The binder covers a mostly helical surface of a bacterial carboxymuconolactone decarboxylase-like domain-containing protein, where methionines and aromatic rings lie among charged side chains. All structures and binding effects here are computed from models, not measured.

Target sequence: MSSRINMATTDAAAYKAMMGLEGYLQTISLNHIQKELIKIRASQINGCAFCLDMHTKDAVKYGETPQRIYLLNAWREALELFTEEEQVLLAMTEEITLINQKGLTEETYQKAKTFFDDQQIAQIIMAIVTINAWNRIAISTHLPIMK

Starting binder: MSIYDELREALRKIPDEAIRENALFILDFVEARAEDDDPERVEEVLRAYADYIEAVDTGDPERIKRAAKRALRVGFTIMASESFAEFAASQLVQ

Folding the sequences together gives this model.
């Protein structure tokens, strides 16, 4: 894979803006496992190896099991491994990542309201937006996996 | 003058724009969250920053590079995971 620009050094202002979103995500009410589930699922859909490598390792550090990670891309066939709340987060992640299909469907949005208040729903949307932005940056700049 | 003001003043003199801007941003974030975060983590960031400023005063390029990378890595752990912090610091300090 060819070498490309380093976003951090090529446009410091752009990188700082992305760091602002990371700082914001530290303040939201989602726990570490919820955040990593969102990040892994979006990264699977977008095919971002760099982000998958990072976030699967982080998830394990936070107490995630390898089995849940291995089966995450097929979670609809493994419902017993994920709480109903987690299933909603995964559905939102899929629909917002694949935004050009049906967008965030009314069924998913209403189900989310049964578990999350309006502020939390906004925070979930922003978490999904942020990882999707990183996926695009990482893929577009050919970020290698870390060793 | 607070420790944050002292460090900020020294950081403004750093010539590398990407390192300077990110280090200042992290310091502002740490200052804003100091009461909400683990005091030991906050102290570690401030010490790493002070060590970086001391390294700059030596003029030794390799000491400066190592200290910059550590300061950014430790600082980024306040706003991200250790994995992300290590990645971000490595991107900024080649």
């Amino acid at each position: 894979m060819s070498s490309r620009i380093n976003m951090a050094t090529t446009d410091a202002a752009a990188y700082k803006a992305m760091m602002g979103l990371e700082g914001y995500l530290q303040t939201i009410s989602l726990n570490h496992i919820q955040k990593e589930l969102i990040k892994i699922r979006a990264s699977q859909i977008n095919g971002c190896a760099f982000c998958l490598d990072m976030h699967t390792k982080d998830a394990v550090k936070y107490g995630e099991t390898p089995q849940r990670i291995y089966l995450l891309n097929a979670w609809r066939e493994a419902l017993e491994l994920f709480t109903e709340e987690e299933q909603v987060l995964l559905a939102m992640t899929e629909e917002i990542t694949l935004i050009n299909q049906k967008g965030l469907t009314e069924e998913t949005y209403q189900k989310a309201k049964t578990f999350f208040d309006d502020q939390q729903i906004a925070q979930i949307i922003m978490a999904i937006v942020t990882i999707n932005a990183w996926n695009r940056i990482a893929i577009s700049t050919h970020l290698p996996i870390m060793k | 003058m607070s420790i944050y003001d002292e460090l900020r003043e020294a950081l403004r003199k750093i010539p590398d724009e990407a390192i300077r801007e990110n280090a200042l941003f992290i310091l502002d974030f740490v200052e804003a969250r100091a009461e909400d975060d683990d005091p030991e983590r906050v102290e570690e960031v401030l010490r790493a920053y002070a060590d970086y400023i001391e390294a700059v005063d030596t003029g030794d390029p390799e000491r400066i590079k190592r200290a910059a990378k550590r300061a950014l890595r430790v600082g980024f752990t306040i706003m991200a995971s250790e994995s992300f912090a290590e990645f971000a610091a490595s991107q900024l300090v080649q």

Each mutant is compared with the parent, the best design so far, which is initially the starting binder.

Binder Ser81, in the loop before helix 5, hydrogen-bonds to target Asp58. What does p.Ser81Phe do?

Prediction: Predicted affinity falls sharply, and no reliable binding pose emerges. Phenylalanine cannot donate that hydrogen bond, a likely cause.

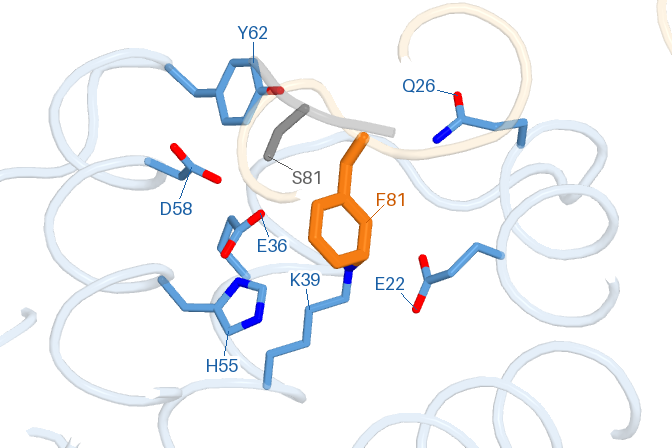
The site of p.Ser81Phe near target Asp58 and Tyr62, with the old side chain gray, the new one orange and target residues blue. These views use one predicted model apiece and draw its polar contacts as dashes; the discussion ignores those that don't recur across predictions.

How does p.Ser81Tyr fare, swapping the same partner of target Asp58 for a ring bearing a hydroxyl?

Prediction: It ranks far worse, again without a trustworthy pose. Tyrosine's hydroxyl probably sits too far from the backbone to stand in for serine's.

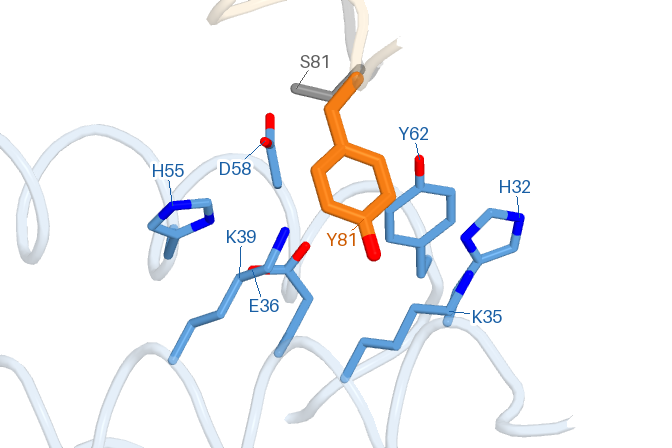
The site of p.Ser81Tyr, with target His55, Asp58 and Tyr62.

Binder Ala18, in helix 2, only grazes target Ala8, Thr9 and Ala12. What follows from p.Ala18Glu?

Prediction: The mutation is expected to hurt badly. Glu18 rests against target Thr9, but binder Phe84 loses target Glu22. A longer side chain here may nudge the whole binder out of position.

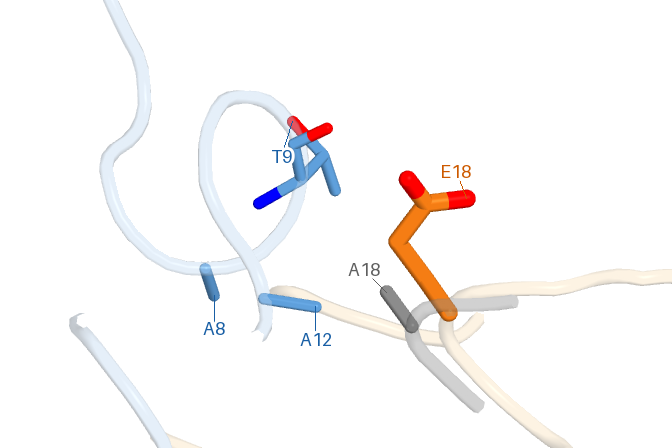
A view of p.Ala18Glu beside target Ala8, Thr9 and Ala12.

Binder Asn22, also in helix 2, lightly touches target Tyr15, Lys16 and Met19. What about p.Asn22Glu?

Prediction: The ranking hardly moves, so the parent stays. Glu22 of the binder packs against all three and hydrogen-bonds to the Lys16 backbone, while binder Glu17 gains target Ala12. Burying part of a charged group may offset these gains.

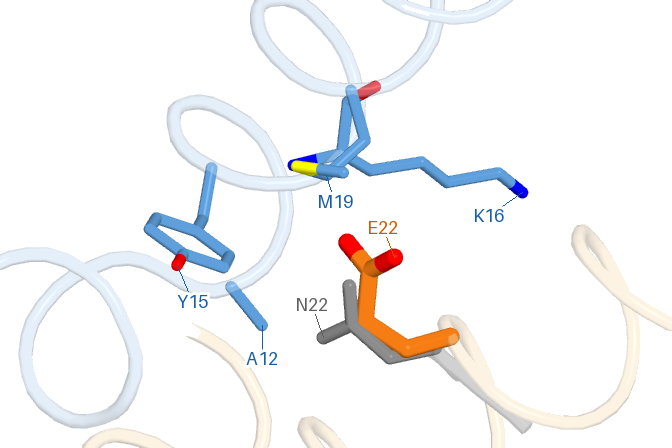
A view of p.Asn22Glu with target Tyr15, Lys16 and Met19.

Binder Phe29, in helix 2, lies against target Gly23. What is the effect of p.Phe29Tyr?

Prediction: Predicted affinity is essentially unchanged, and the mutation is not kept. Tyr29 retains the packing and adds a hydrogen bond to the Gly23 backbone, perhaps merely replacing one made by water.

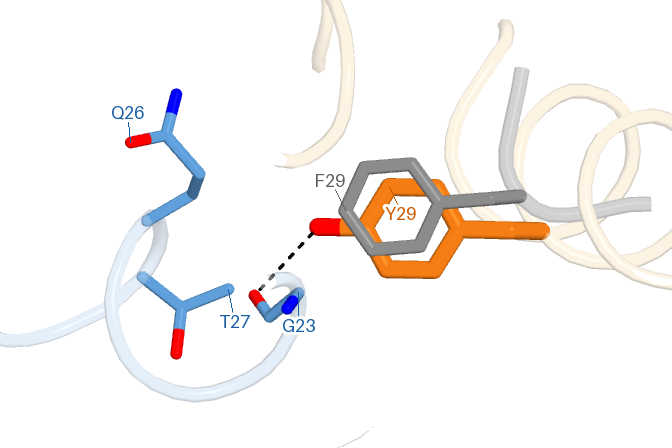
The site of p.Phe29Tyr, with target Gly23, Gln26 and Thr27.

What if p.Ala18Lys places a positive charge where the binder's alanine skims target Ala8, Thr9 and Ala12?

Prediction: This is computed to be strongly unfavorable. Lys18 meets target Thr9, but binder Phe84 loses target Glu22, and binder Gln91 loses its backbone hydrogen bond to target Asn6. Since both charges fare poorly, size is a plausible culprit.

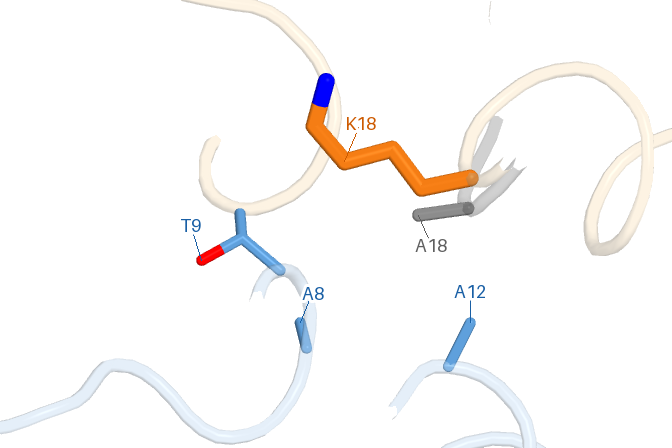
A view of p.Ala18Lys beside target Ala8, Thr9 and Ala12.

What happens when p.Ser81Ala removes just the hydroxyl that bonds to target Asp58?

Prediction: The mutant ranks far below the parent and has no dependable pose. Alanine adds no bulk, so the missing hydrogen bond best explains all three replacements.

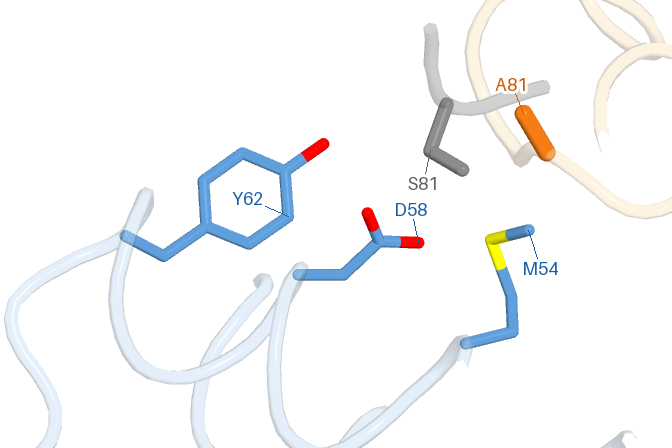
The site of p.Ser81Ala, with target Met54, Asp58 and Tyr62.

Binder Phe87, in helix 5, packs against target Phe50, Met54, Leu143 and Met146. How does p.Phe87Tyr compare?

Prediction: It is expected to hurt. Tyr87 loses Met54 while keeping the other three, suggesting that this nonpolar patch accommodates the enlarged ring poorly.

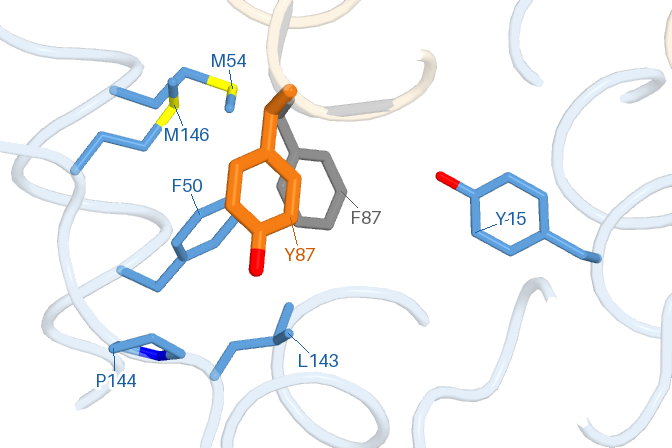
A view of p.Phe87Tyr among target Phe50, Met54, Leu143 and Met146.

With p.Ala18Ile, a branched, uncharged group replaces the methyl that brushes target Ala8, Thr9 and Ala12. What results?

Prediction: Predicted affinity falls, though less than with glutamate or lysine. Ile18 touches target Thr9, and the same binder Phe84 and Gln91 contacts vanish as with lysine. Bulk seems costly here, and charge may add to the cost.

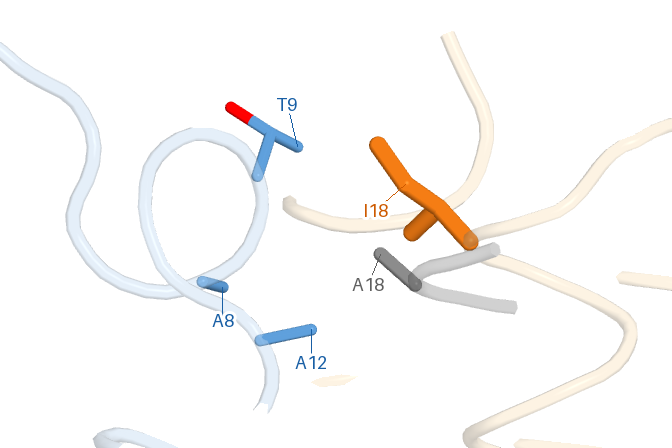
A view of p.Ala18Ile beside target Ala8, Thr9 and Ala12.

Binder Ser83, in helix 5, hydrogen-bonds to target Asp58 and Lys61. What comes of p.Ser83Glu?

Prediction: The mutant ranks about level with the parent, which is retained. Glu83 forms salt bridges with target Lys57 and Lys61 and packs against target Met54, while binder Glu17 gains target Ala12. One set of polar contacts apparently substitutes for another.

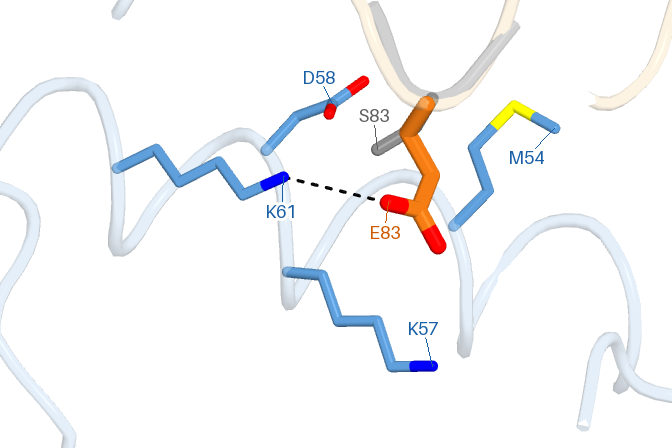
The site of p.Ser83Glu, with target Met54, Lys57, Asp58 and Lys61.

How does p.Phe87Ser fare, removing the ring that contacts target Phe50, Met54, Leu143 and Met146?

Prediction: Predicted affinity rises, and this mutant becomes the parent. Ser87 keeps only Met146, while binder Gln91 now reaches target Leu143. The contacts alone do not explain the gain, but together with the tyrosine result it suggests that a ring crowds this spot.

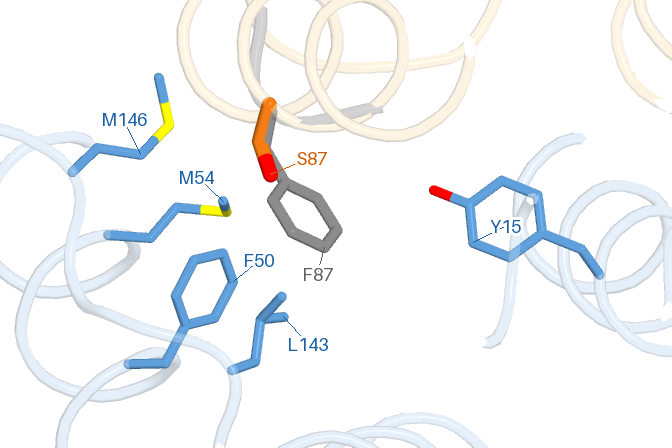
A view of p.Phe87Ser among target Phe50, Met54, Leu143 and Met146.

Binder Asn22 makes glancing contact with target Tyr15, Lys16 and Met19. What does p.Asn22Asp do?

Prediction: It is computed to be highly unfavorable, with no credible pose. Glutamate was tolerated in the earlier parent, so charge alone is an unlikely explanation. The shorter aspartate may trap its charge within the interface.

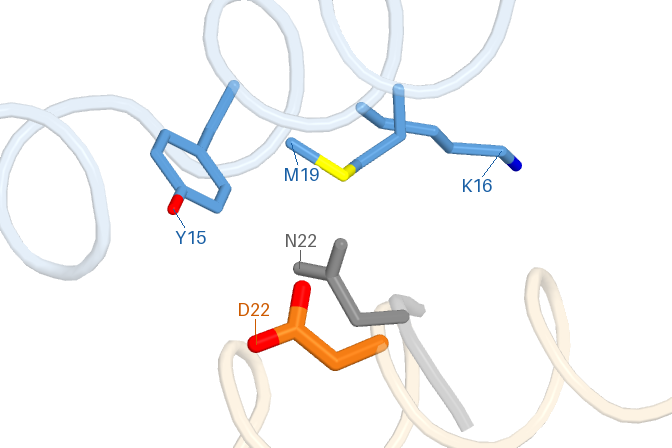
The p.Asn22Asp mutant laid onto the parent's pose, with target Tyr15, Lys16 and Met19.

What if p.Phe29Leu trades the ring lying on target Gly23 for an aliphatic side chain?

Prediction: The effect is computed to be about neutral, and the parent stands. Leu29 makes no lasting target contact, but binder Arg33 gains a hydrogen bond to the Gly23 backbone. Either that compensates or the ring contributes little.

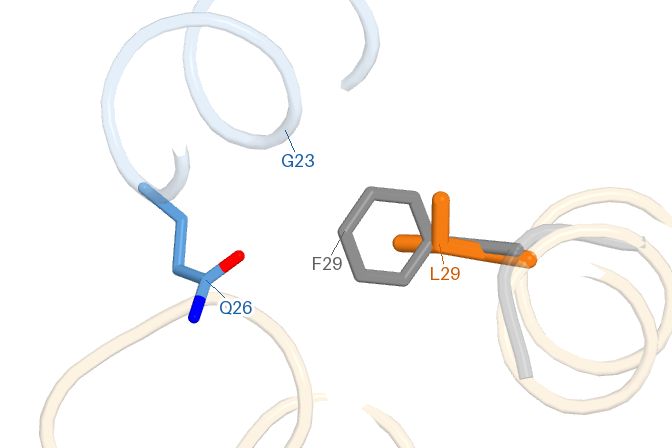
The site of p.Phe29Leu, with target Gly23 and Gln26.

Binder Phe76, in helix 4, rests on target Met19. How does p.Phe76Trp compare?

Prediction: It ranks much worse. Trp76 keeps Met19 and adds target Tyr15, so the contacts offer no clear explanation. The larger indole may strain the surrounding packing.

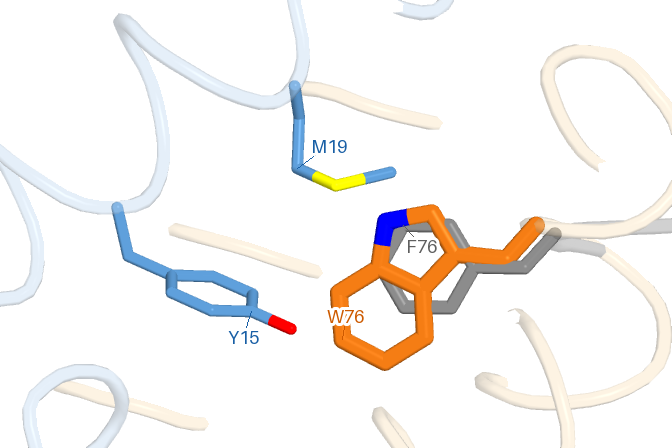
A view of p.Phe76Trp with target Tyr15 and Met19.

Binder Glu86, in helix 5, packs against target Met146 in the current parent. What follows from p.Glu86Ile?

Prediction: Predicted affinity drops steeply, and the model finds no convincing pose. The cause is unclear, although isoleucine's branching near the backbone may suit this helix less well than glutamate does.

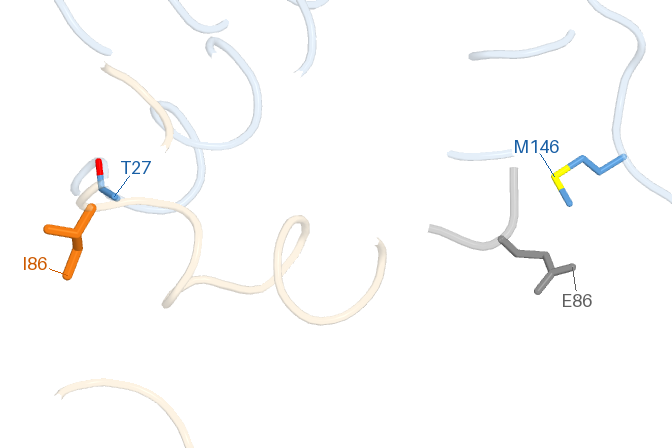
The p.Glu86Ile mutant laid onto the parent's pose, with target Thr27 and Met146.

Binder Leu92, late in helix 5, contacts target Ala8 and Tyr15. What is the effect of p.Leu92Ile?

Prediction: The mutation is expected to help, and it joins p.Phe87Ser in the parent. Ile92 keeps Tyr15 and releases Ala8, while binder Ala18 settles against target Thr9. Moving the branch point may let the neighboring helix approach more closely.

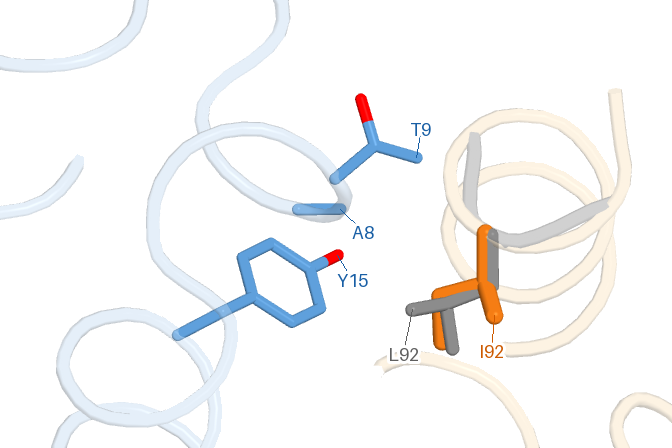
A view of p.Leu92Ile with target Ala8, Thr9 and Tyr15.

Binder Ala88, in helix 5, now just brushes target Tyr15. What about p.Ala88Leu?

Prediction: The mutant ranks far worse and is dropped. Leu88 packs against target Tyr15 and Met19. Binder Met79 gains target Met19 and a backbone hydrogen bond to target Gln26, and binder Gln91 bonds to Tyr15. However, binder Ser83, Phe84 and Ile92 lose target Lys61, Met19 and Tyr15, respectively. Leucine appears to wedge the helix out of its seat.

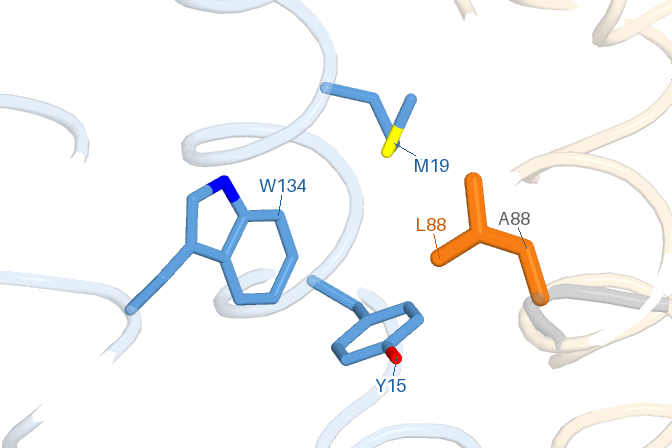
The site of p.Ala88Leu, with target Tyr15, Met19 and Trp134.

In the parent carrying Ser87 and Ile92, binder Ser81 still hydrogen-bonds to target Asp58. How does p.Ser81Ala fare in this setting?

Prediction: It is again expected to hurt severely, leaving no reliable pose. The gains elsewhere apparently cannot replace this bond.

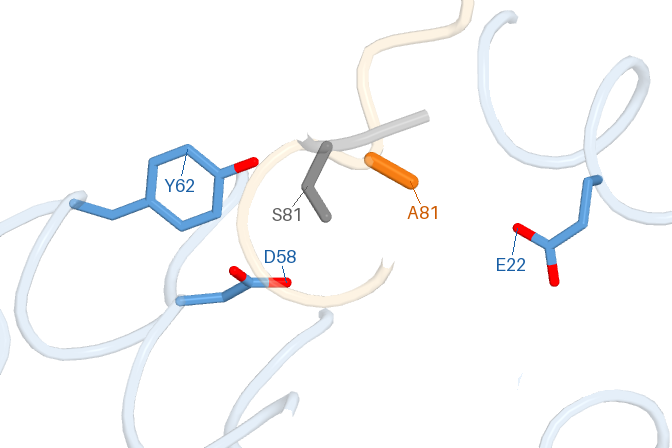
The p.Ser81Ala mutant laid onto the parent's pose, with target Glu22, Asp58 and Tyr62.

The best design overall carries p.Phe87Ser and p.Leu92Ile. It ranks far better than the starting binder, and its interface is modelled with confidence.

Final binder: MSIYDELREALRKIPDEAIRENALFILDFVEARAEDDDPERVEEVLRAYADYIEAVDTGDPERIKRAAKRALRVGFTIMASESFAESAASQIVQ

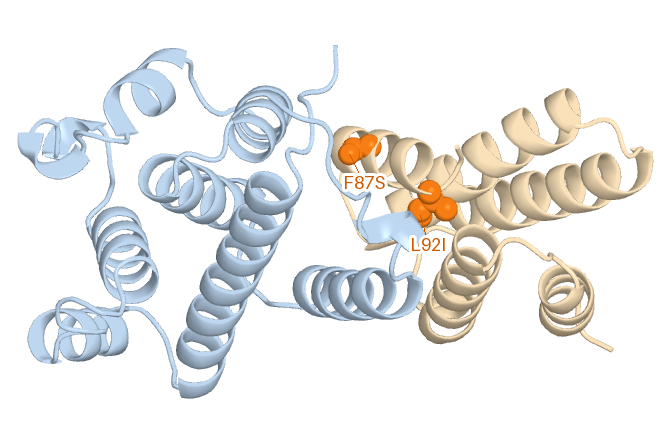
The final complex, with the target pale blue, the binder pale orange and the side chains at p.Phe87Ser and p.Leu92Ile as orange spheres.

What does this target want from a binder?

The predictions favor a small hydrogen-bond donor, serine, at binder position 81, facing target Asp58. Nonpolar packing centers on target Met19, which binder Phe25, Phe76 and Phe84 surround. Phe84 also reaches target Glu22, Met54 and Trp134, and binder Glu21 forms a salt bridge with target Lys16. Glu21, Phe25 and Phe84 are never mutated, so their importance is inferred from contacts alone.

Elsewhere on the binder, the models prefer small side chains at 18, 87 and 88, isoleucine at 92 against target Tyr15, and glutamate over isoleucine at 86. They tolerate serine or glutamate at 83, asparagine or glutamate at 22, and phenylalanine, tyrosine or leucine at 29. They disfavor replacing Ser81, placing aspartate at 22, and adding bulk at 18, 76, 87 or 88, even where the larger residue makes new contacts.